# Minibinder design against a Streptomycetaceae DUF2690 domain-containing protein

Target sequence: MSAAFPFELHSSSRGIVNSIPTRPRCFREEFCCQDSSCRSARAVVTAGLITATGSASAVTTYTGQDPQASGCGADAVTMRSATVTSAGTGAAIGTVELRYSVACHAAWTRLKLTGPLAECGPIQPTWGCSYAGALIHRDSNGVEEHCSVNAGQTSCWTNMVDDQGVTSYSKGTIKLGPDTQSATTTSY

Starting minibinder: MEDFEEIYKKHGPKEFFKEYFYEIIAFKSFLEKEHPEDFEESYEYFQLFLSGKDLEKAAKILLKYYKKNKKEFEKWLKEFKRKHKNRDSF

A model of the two together, with the target as the first chain:
């Protein structure tokens, strides 16, 4: 769903509504309405599908989208990683990764567990493999996306956040037995 | 895979459980699936291993059941590794 409105856009405005518009359809560029130049690319007040502000409001947002479905995963590179370590043994039990697509200027988090943990099954609430999950956190505004590792699997990945001109970090958490262990990357 | 007992003797319990974490977790799955009576008798090793509370005792229990099942476990582990290769995705 990228796009959207140009509700304007094509039929634009006209097609778009008679609401505001009031100024049916002028834009700052060459938009003019009869009474004040119209108004609107309103479609996204601030929501940010498309805004009049231009680049800061990027035409396409990837935040909340899946890297596989969007195609952004095709050029993914791991830019940061951290190891989740068992406090009891010092063993590496998983790796959390900040993944990045240059083409999309977007980042997400992948958590990978050591393979046998997929078979860890529930034994008792206090010492089973009851949970593993990860998040990406965009530093500029606190937006987060999360994932959980499903039973029988050894990994999960989050949806993306837009990451152009800002930074994000990844955090992974694994509960193995009575203890919960986490690791956090540096920001990228 | 090296023999668990030789590894343990060479490195001691802490390094053994750290370096062979994969295989030791896999051994728990092997016992649970293929030898449930041994699993029930030996489960304390897994609790001690996860908590880190007494790795020497965890290793002694683990090695007792490993010696009993070594050949079968090694065969099972090859197939287990094939099934559980991570599929990197995105």

All structures, and all gains, losses and neutral effects reported here, were computed rather than measured.

## 1. P13V+I25L+Y43P+Q47N

In the P13V+I25L+Y43P+Q47N variant, predicted recognition of the target was better, and it became the baseline. On binder helix 2, L25 kept isoleucine's contact with target P116 and added L117, a plausible hydrophobic gain, while Y22 picked up target G115. On helix 3, P43 gave up most of tyrosine's packing against target W127, which position 47 only grazed before and after. Position 13 stayed off the interface. No mutation could be credited alone.

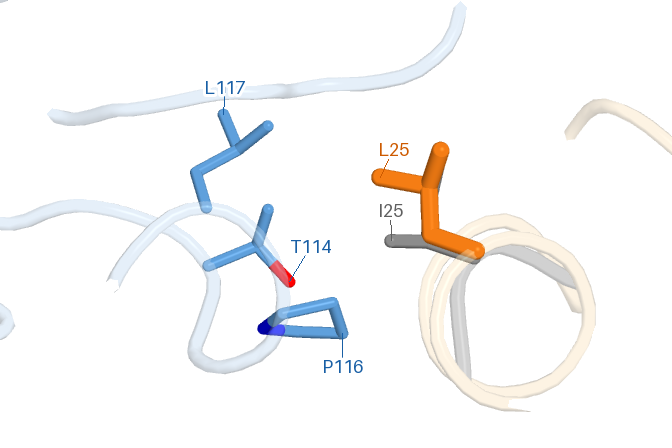
I25L near target T114, P116 and L117, with the old side chain gray, the new one orange and target residues blue. Throughout, dashed lines are the polar contacts of just the one model drawn; some don't hold up in repeat predictions, and the text doesn't count them.

## 2. F21K+F46I+F80L+S89A

With F21K+F46I+F80L+S89A, predicted binding came out far weaker than for the baseline. No reliable pose emerged. In the baseline, F21 lay against target A91, I93 and L176, F46 against target W127, and F80 against target G115 and P116, while S89 hydrogen-bonded to target R110. Placing a charge on the nonpolar patch under F21 was a likely cost, though any of these mutations could have contributed.

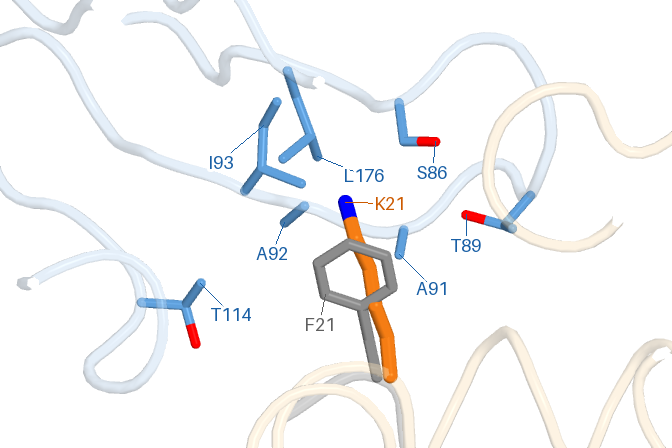
F21K near target A91, I93 and L176, with the variant laid onto the earlier design's pose.

## 3. D88V+S89I

Predicted affinity for the target after D88V+S89I was sharply reduced. In the binder's tail, S89 had hydrogen-bonded to target R110 through both backbone and side chain, whereas I89, lacking a hydroxyl, only brushed it. Position 88 made no lasting contact either way. The binder shifted, with F21 gaining target S86 and L25 losing target P116. The missing hydrogen bonds seemed the likeliest cause.

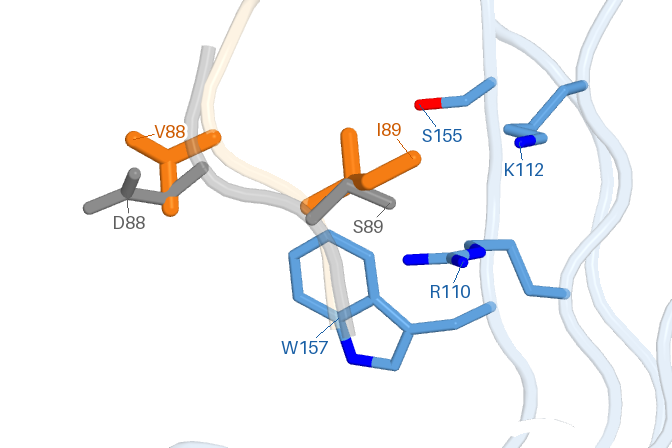
S89I and D88V near target R110, K112, S155 and W157.

## 4. F21E+L25Y+F73Y+F80Y

F21E+L25Y+F73Y+F80Y rendered the binder far less potent in the prediction. Its placement on the target became uncertain. Glutamate, like lysine earlier, put a charge where F21 had covered a hydrophobic patch. The tyrosines at 25 and 80 added bulk and polarity beside target P116, which may have compounded the problem. F73, on helix 4, had made no stable contact.

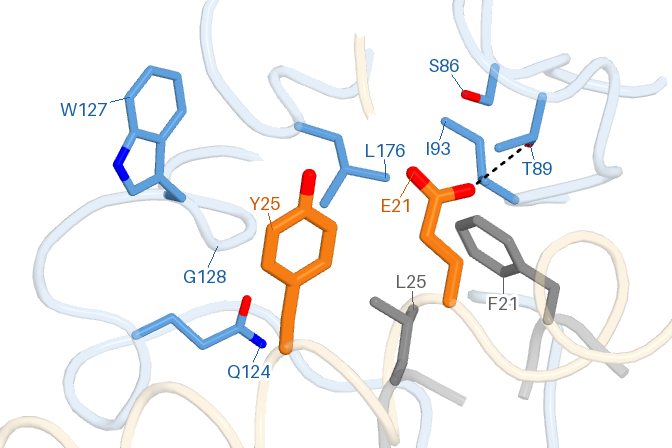
F21E and L25Y near target I93, W127 and L176.

## 5. K28V+D88F+F90Y

In the K28V+D88F+F90Y variant, modelled recognition of the target was poorer. The shorter V28 lost the packing that lysine's long chain had made on target W127, and the pose moved. F88 gained target K112. Terminal Y90 preserved phenylalanine's packing on target Q68, G73 and W157 and its backbone hydrogen bonds to target R99 and W108. The loss at W127 or the shift may have outweighed the new contact.

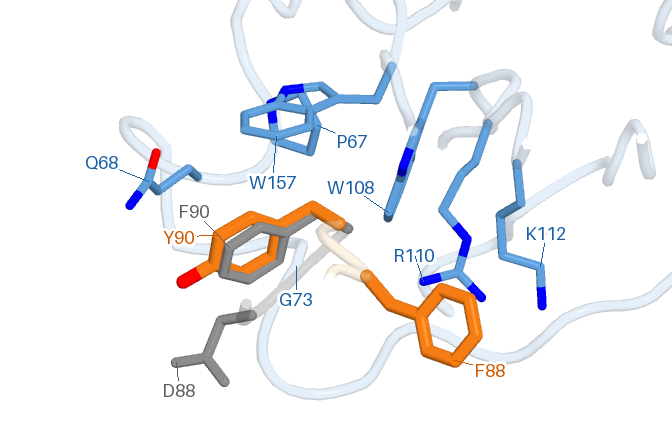
F90Y and D88F near target Q68, G73, K112 and W157.

## 6. F17G+K18I

With F17G+K18I, computed binding fell far below the baseline. The complex could not be modelled with confidence. These helix 2 residues had rested on a target loop, F17 on T89 and K18 on G90. Glycine removed the aromatic ring and may also have loosened the helix, although the effect of I18 could not be separated.

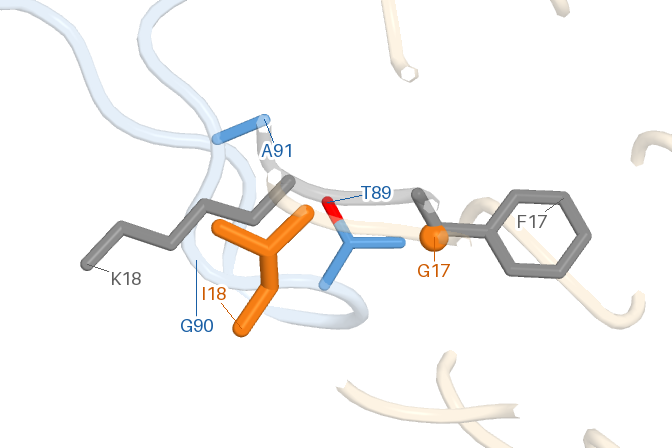
K18I and F17G near target T89, G90 and A91.

## 7. F21G+F80L

Expected affinity after F21G+F80L dropped steeply. Again there was no dependable pose. Glycine left no side chain to cover target A91, I93 and L176, and leucine replaced the ring beside target P116. Charged residues and glycine at 21 had now all accompanied large losses, suggesting a need for hydrophobic bulk, but each of those variants also altered F80.

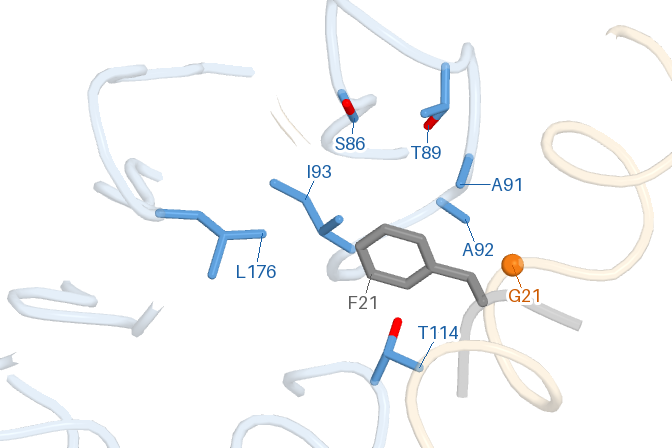
F21G near target A91, I93 and L176.

## 8. F17V+K18A+K28N+L50I

F17V+K18A+K28N+L50I made the binder less potent by prediction. V17 still reached target T89, N28 target W127, and I50 target L176. However, A18 merely skimmed target T89 and A91 where lysine had packed on G90, and binder F49 lost its contact with T89. The smaller side chains probably left this target loop less well covered.

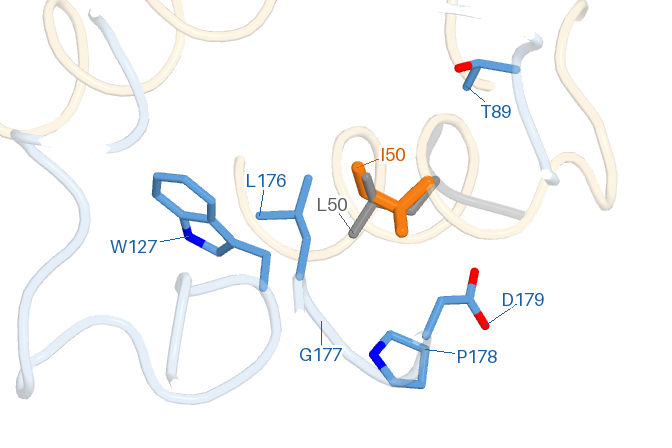
L50I near target T89, W127 and L176.

## 9. K28Y+S42T+L50F+G52N

For K28Y+S42T+L50F+G52N, predicted recognition of the target was poorer. F50 spread beyond target L176 to W127, G177 and P178, and loop residue N52 hydrogen-bonded to the backbone of target G88, which glycine had scarcely touched. Y28 retained target W127, while T42 lost serine's marginal contact with it. The pose shifted, but the mostly richer contacts did not explain the decline.

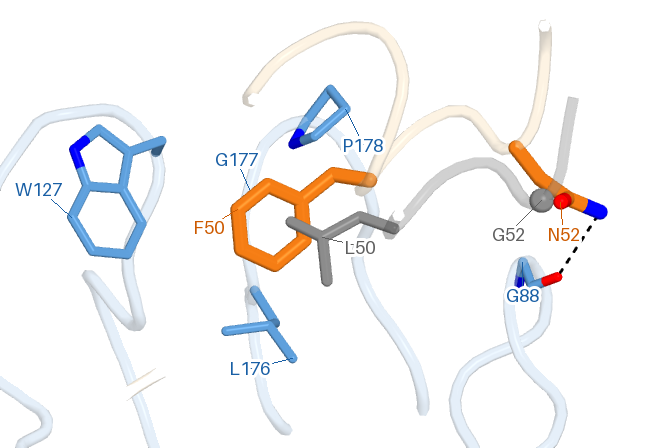
L50F and G52N near target G88, W127, L176 and P178.

## 10. A26L+R87E

With A26L+R87E, predicted binding came out far stronger, and this variant became the baseline. On helix 2, alanine had hardly reached target P116, whereas the longer L26 packed on target A118. In the tail, position 87 remained peripheral, going from light contact with target G152 and Q153 to Q153 alone.

The binder also resettled. K18 gained target A91, F21 gained target S86, and Y22 hydrogen-bonded to the backbone of target I93, while L25 left target P116 and L117. Better seating of helix 2 was a plausible explanation, though neither mutation was tested alone.

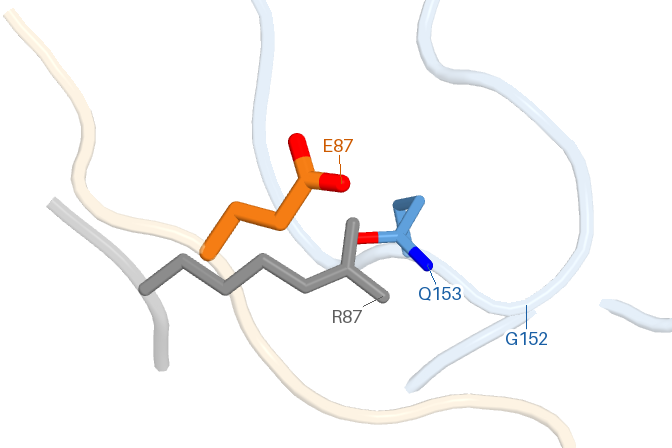
R87E near target G152 and Q153.

## 11. Y22K+K28L+S89D

Predicted affinity after Y22K+K28L+S89D was greatly reduced. Y22 had lain across target I93 and T114 through L117, but lysine kept only T114 and lost the hydrogen bond. As the pose moved, K18, F21 and L26 lost the contacts gained in step 10, while F39 reached target W127. Position 28 stayed marginal.

D89 formed a salt bridge with target R110, hydrogen-bonded to target S155 and packed on target W157. These gains did not compensate, so losing the tyrosine probably dominated.

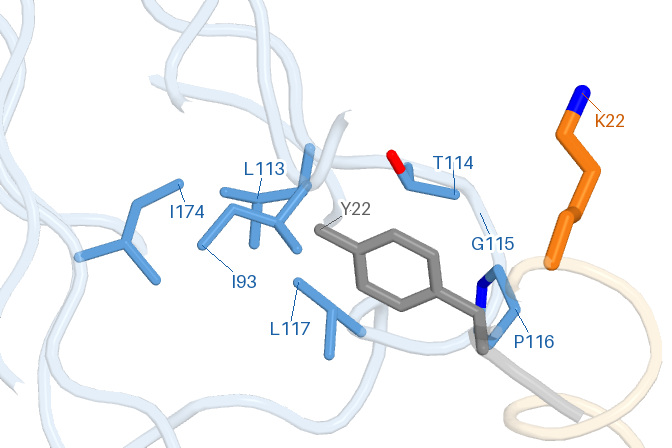
Y22K near target I93, T114, P116 and L117.

## 12. F80Y+S89E

F80Y+S89E left the binder much less potent in the model. F80 had packed on target P116, A118 and G152, but Y80 only grazed G115, perhaps because its hydroxyl fitted poorly on that largely nonpolar surface. Despite its complementary charge, E89 did not engage target R110 as serine had. F17 also lost target T89. Either mutation could have driven the drop.

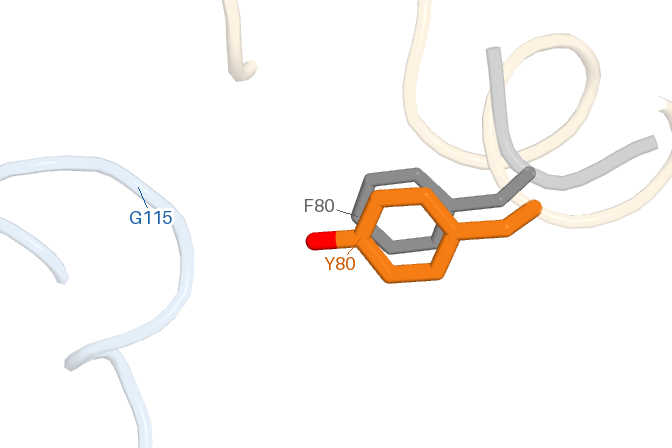
F80Y near target G115, with the old binder laid onto the new pose.

## 13. F49W+E87L

In the F49W+E87L variant, predicted recognition of the target was intact, and the baseline was kept. W49 packed on target T89 as phenylalanine had, so the larger ring found no new partner. L87 hydrogen-bonded to target Q153 through its backbone, which requires no particular side chain. Both positions appeared tolerant, unless opposing effects cancelled.

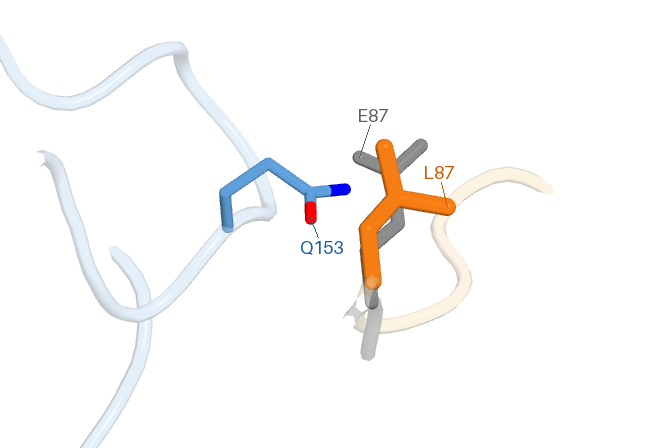
E87L near target Q153.

## 14. F46I+L50N

With F46I+L50N, computed binding was weaker than for the baseline. On helix 3, I46 still packed on target W127. N50 hydrogen-bonded to the backbone of target L176 and kept L176 and D179 as neighbours, but lost P178. Binder S89 also lost its hydrogen bond to target R110. The new polar bond may not have repaid the reduced hydrophobic surface.

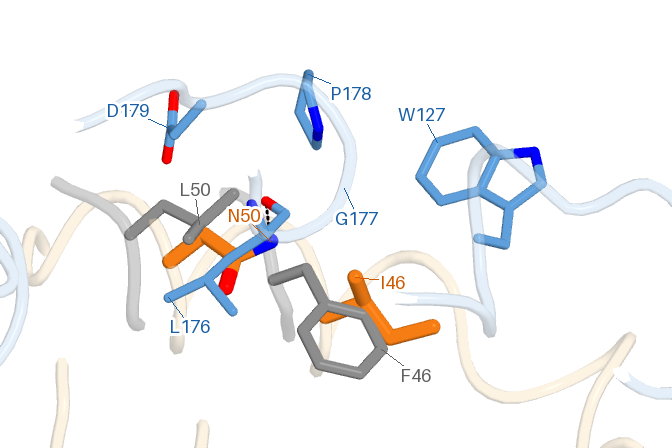
L50N and F46I near target W127, L176, P178 and D179.

## 15. F16L+K28Q+E40K

Predicted affinity after F16L+K28Q+E40K improved, and these mutations were carried forward. Positions 16 and 40 stayed off the interface, and Q28, like lysine, only skirted target G128. Elsewhere, binder E32 gained packing on G128, while the S89 side chain lost its hydrogen bond to target R110. The mutated residues' contacts did not explain the gain, which may have been indirect.

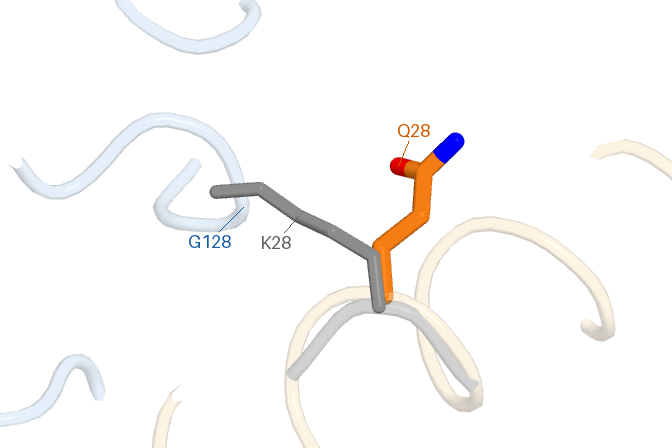
K28Q near target G128, with the old binder laid onto the new pose.

## The resulting design

The best design combined the mutations of steps 1, 10 and 15. It had a confidently modelled interface and was predicted to bind far better than the starting minibinder.

Final sequence: MEDFEEIYKKHGVKELFKEYFYEILLFQSFLEKEHPEDFKESPEYFNLFLSGKDLEKAAKILLKYYKKNKKEFEKWLKEFKRKHKNEDSF

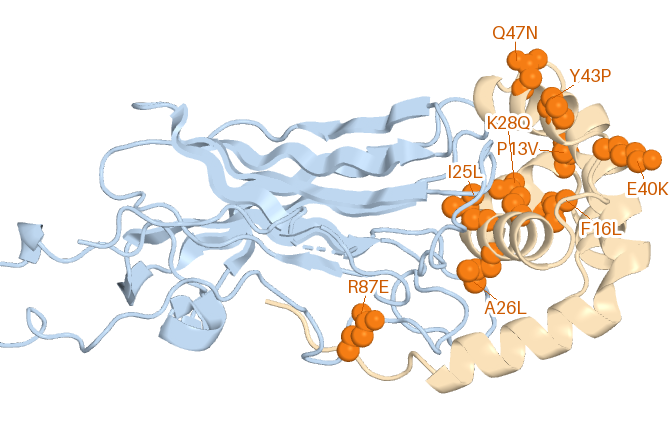
The whole final complex, with the target pale blue, the binder pale orange and side chains that differ from the start as orange spheres.

## What the target wants from a binder

Mutations always came in groups, so preferences at single positions remained inferences. The predictions favored an aromatic core on binder helix 2: F21 on target A91, I93 and L176, and Y22 along target L113 to L117, hydrogen-bonded to the I93 backbone. Around these, F17 and K18 covered target T89 to A91, L25 met target L176, and L26 reached target A118. At the edge, polar S29 and E32 hydrogen-bonded to the target backbone around G128.

The other helices supplied hydrophobic support, with F46 on target W127, an aromatic residue at 49 on target T89, L50 on target L176 and P178, and F80 on target P116 and A118. In the tail, the predictions favored a small polar S89, its backbone bonded to target R110 and its hydroxyl to target S155. Terminal F90, never improved upon, packed on target Q68, G73 and W157, with backbone bonds to target R99 and W108.

The predictions disfavored variants with charge at 21 or 22, glycine at 17 or 21, or any replacement tried for L50, F80 or S89. Positions 49 and 87 looked more forgiving. An added hydrogen bond or salt bridge was no guarantee of better predicted binding, particularly when existing packing was lost.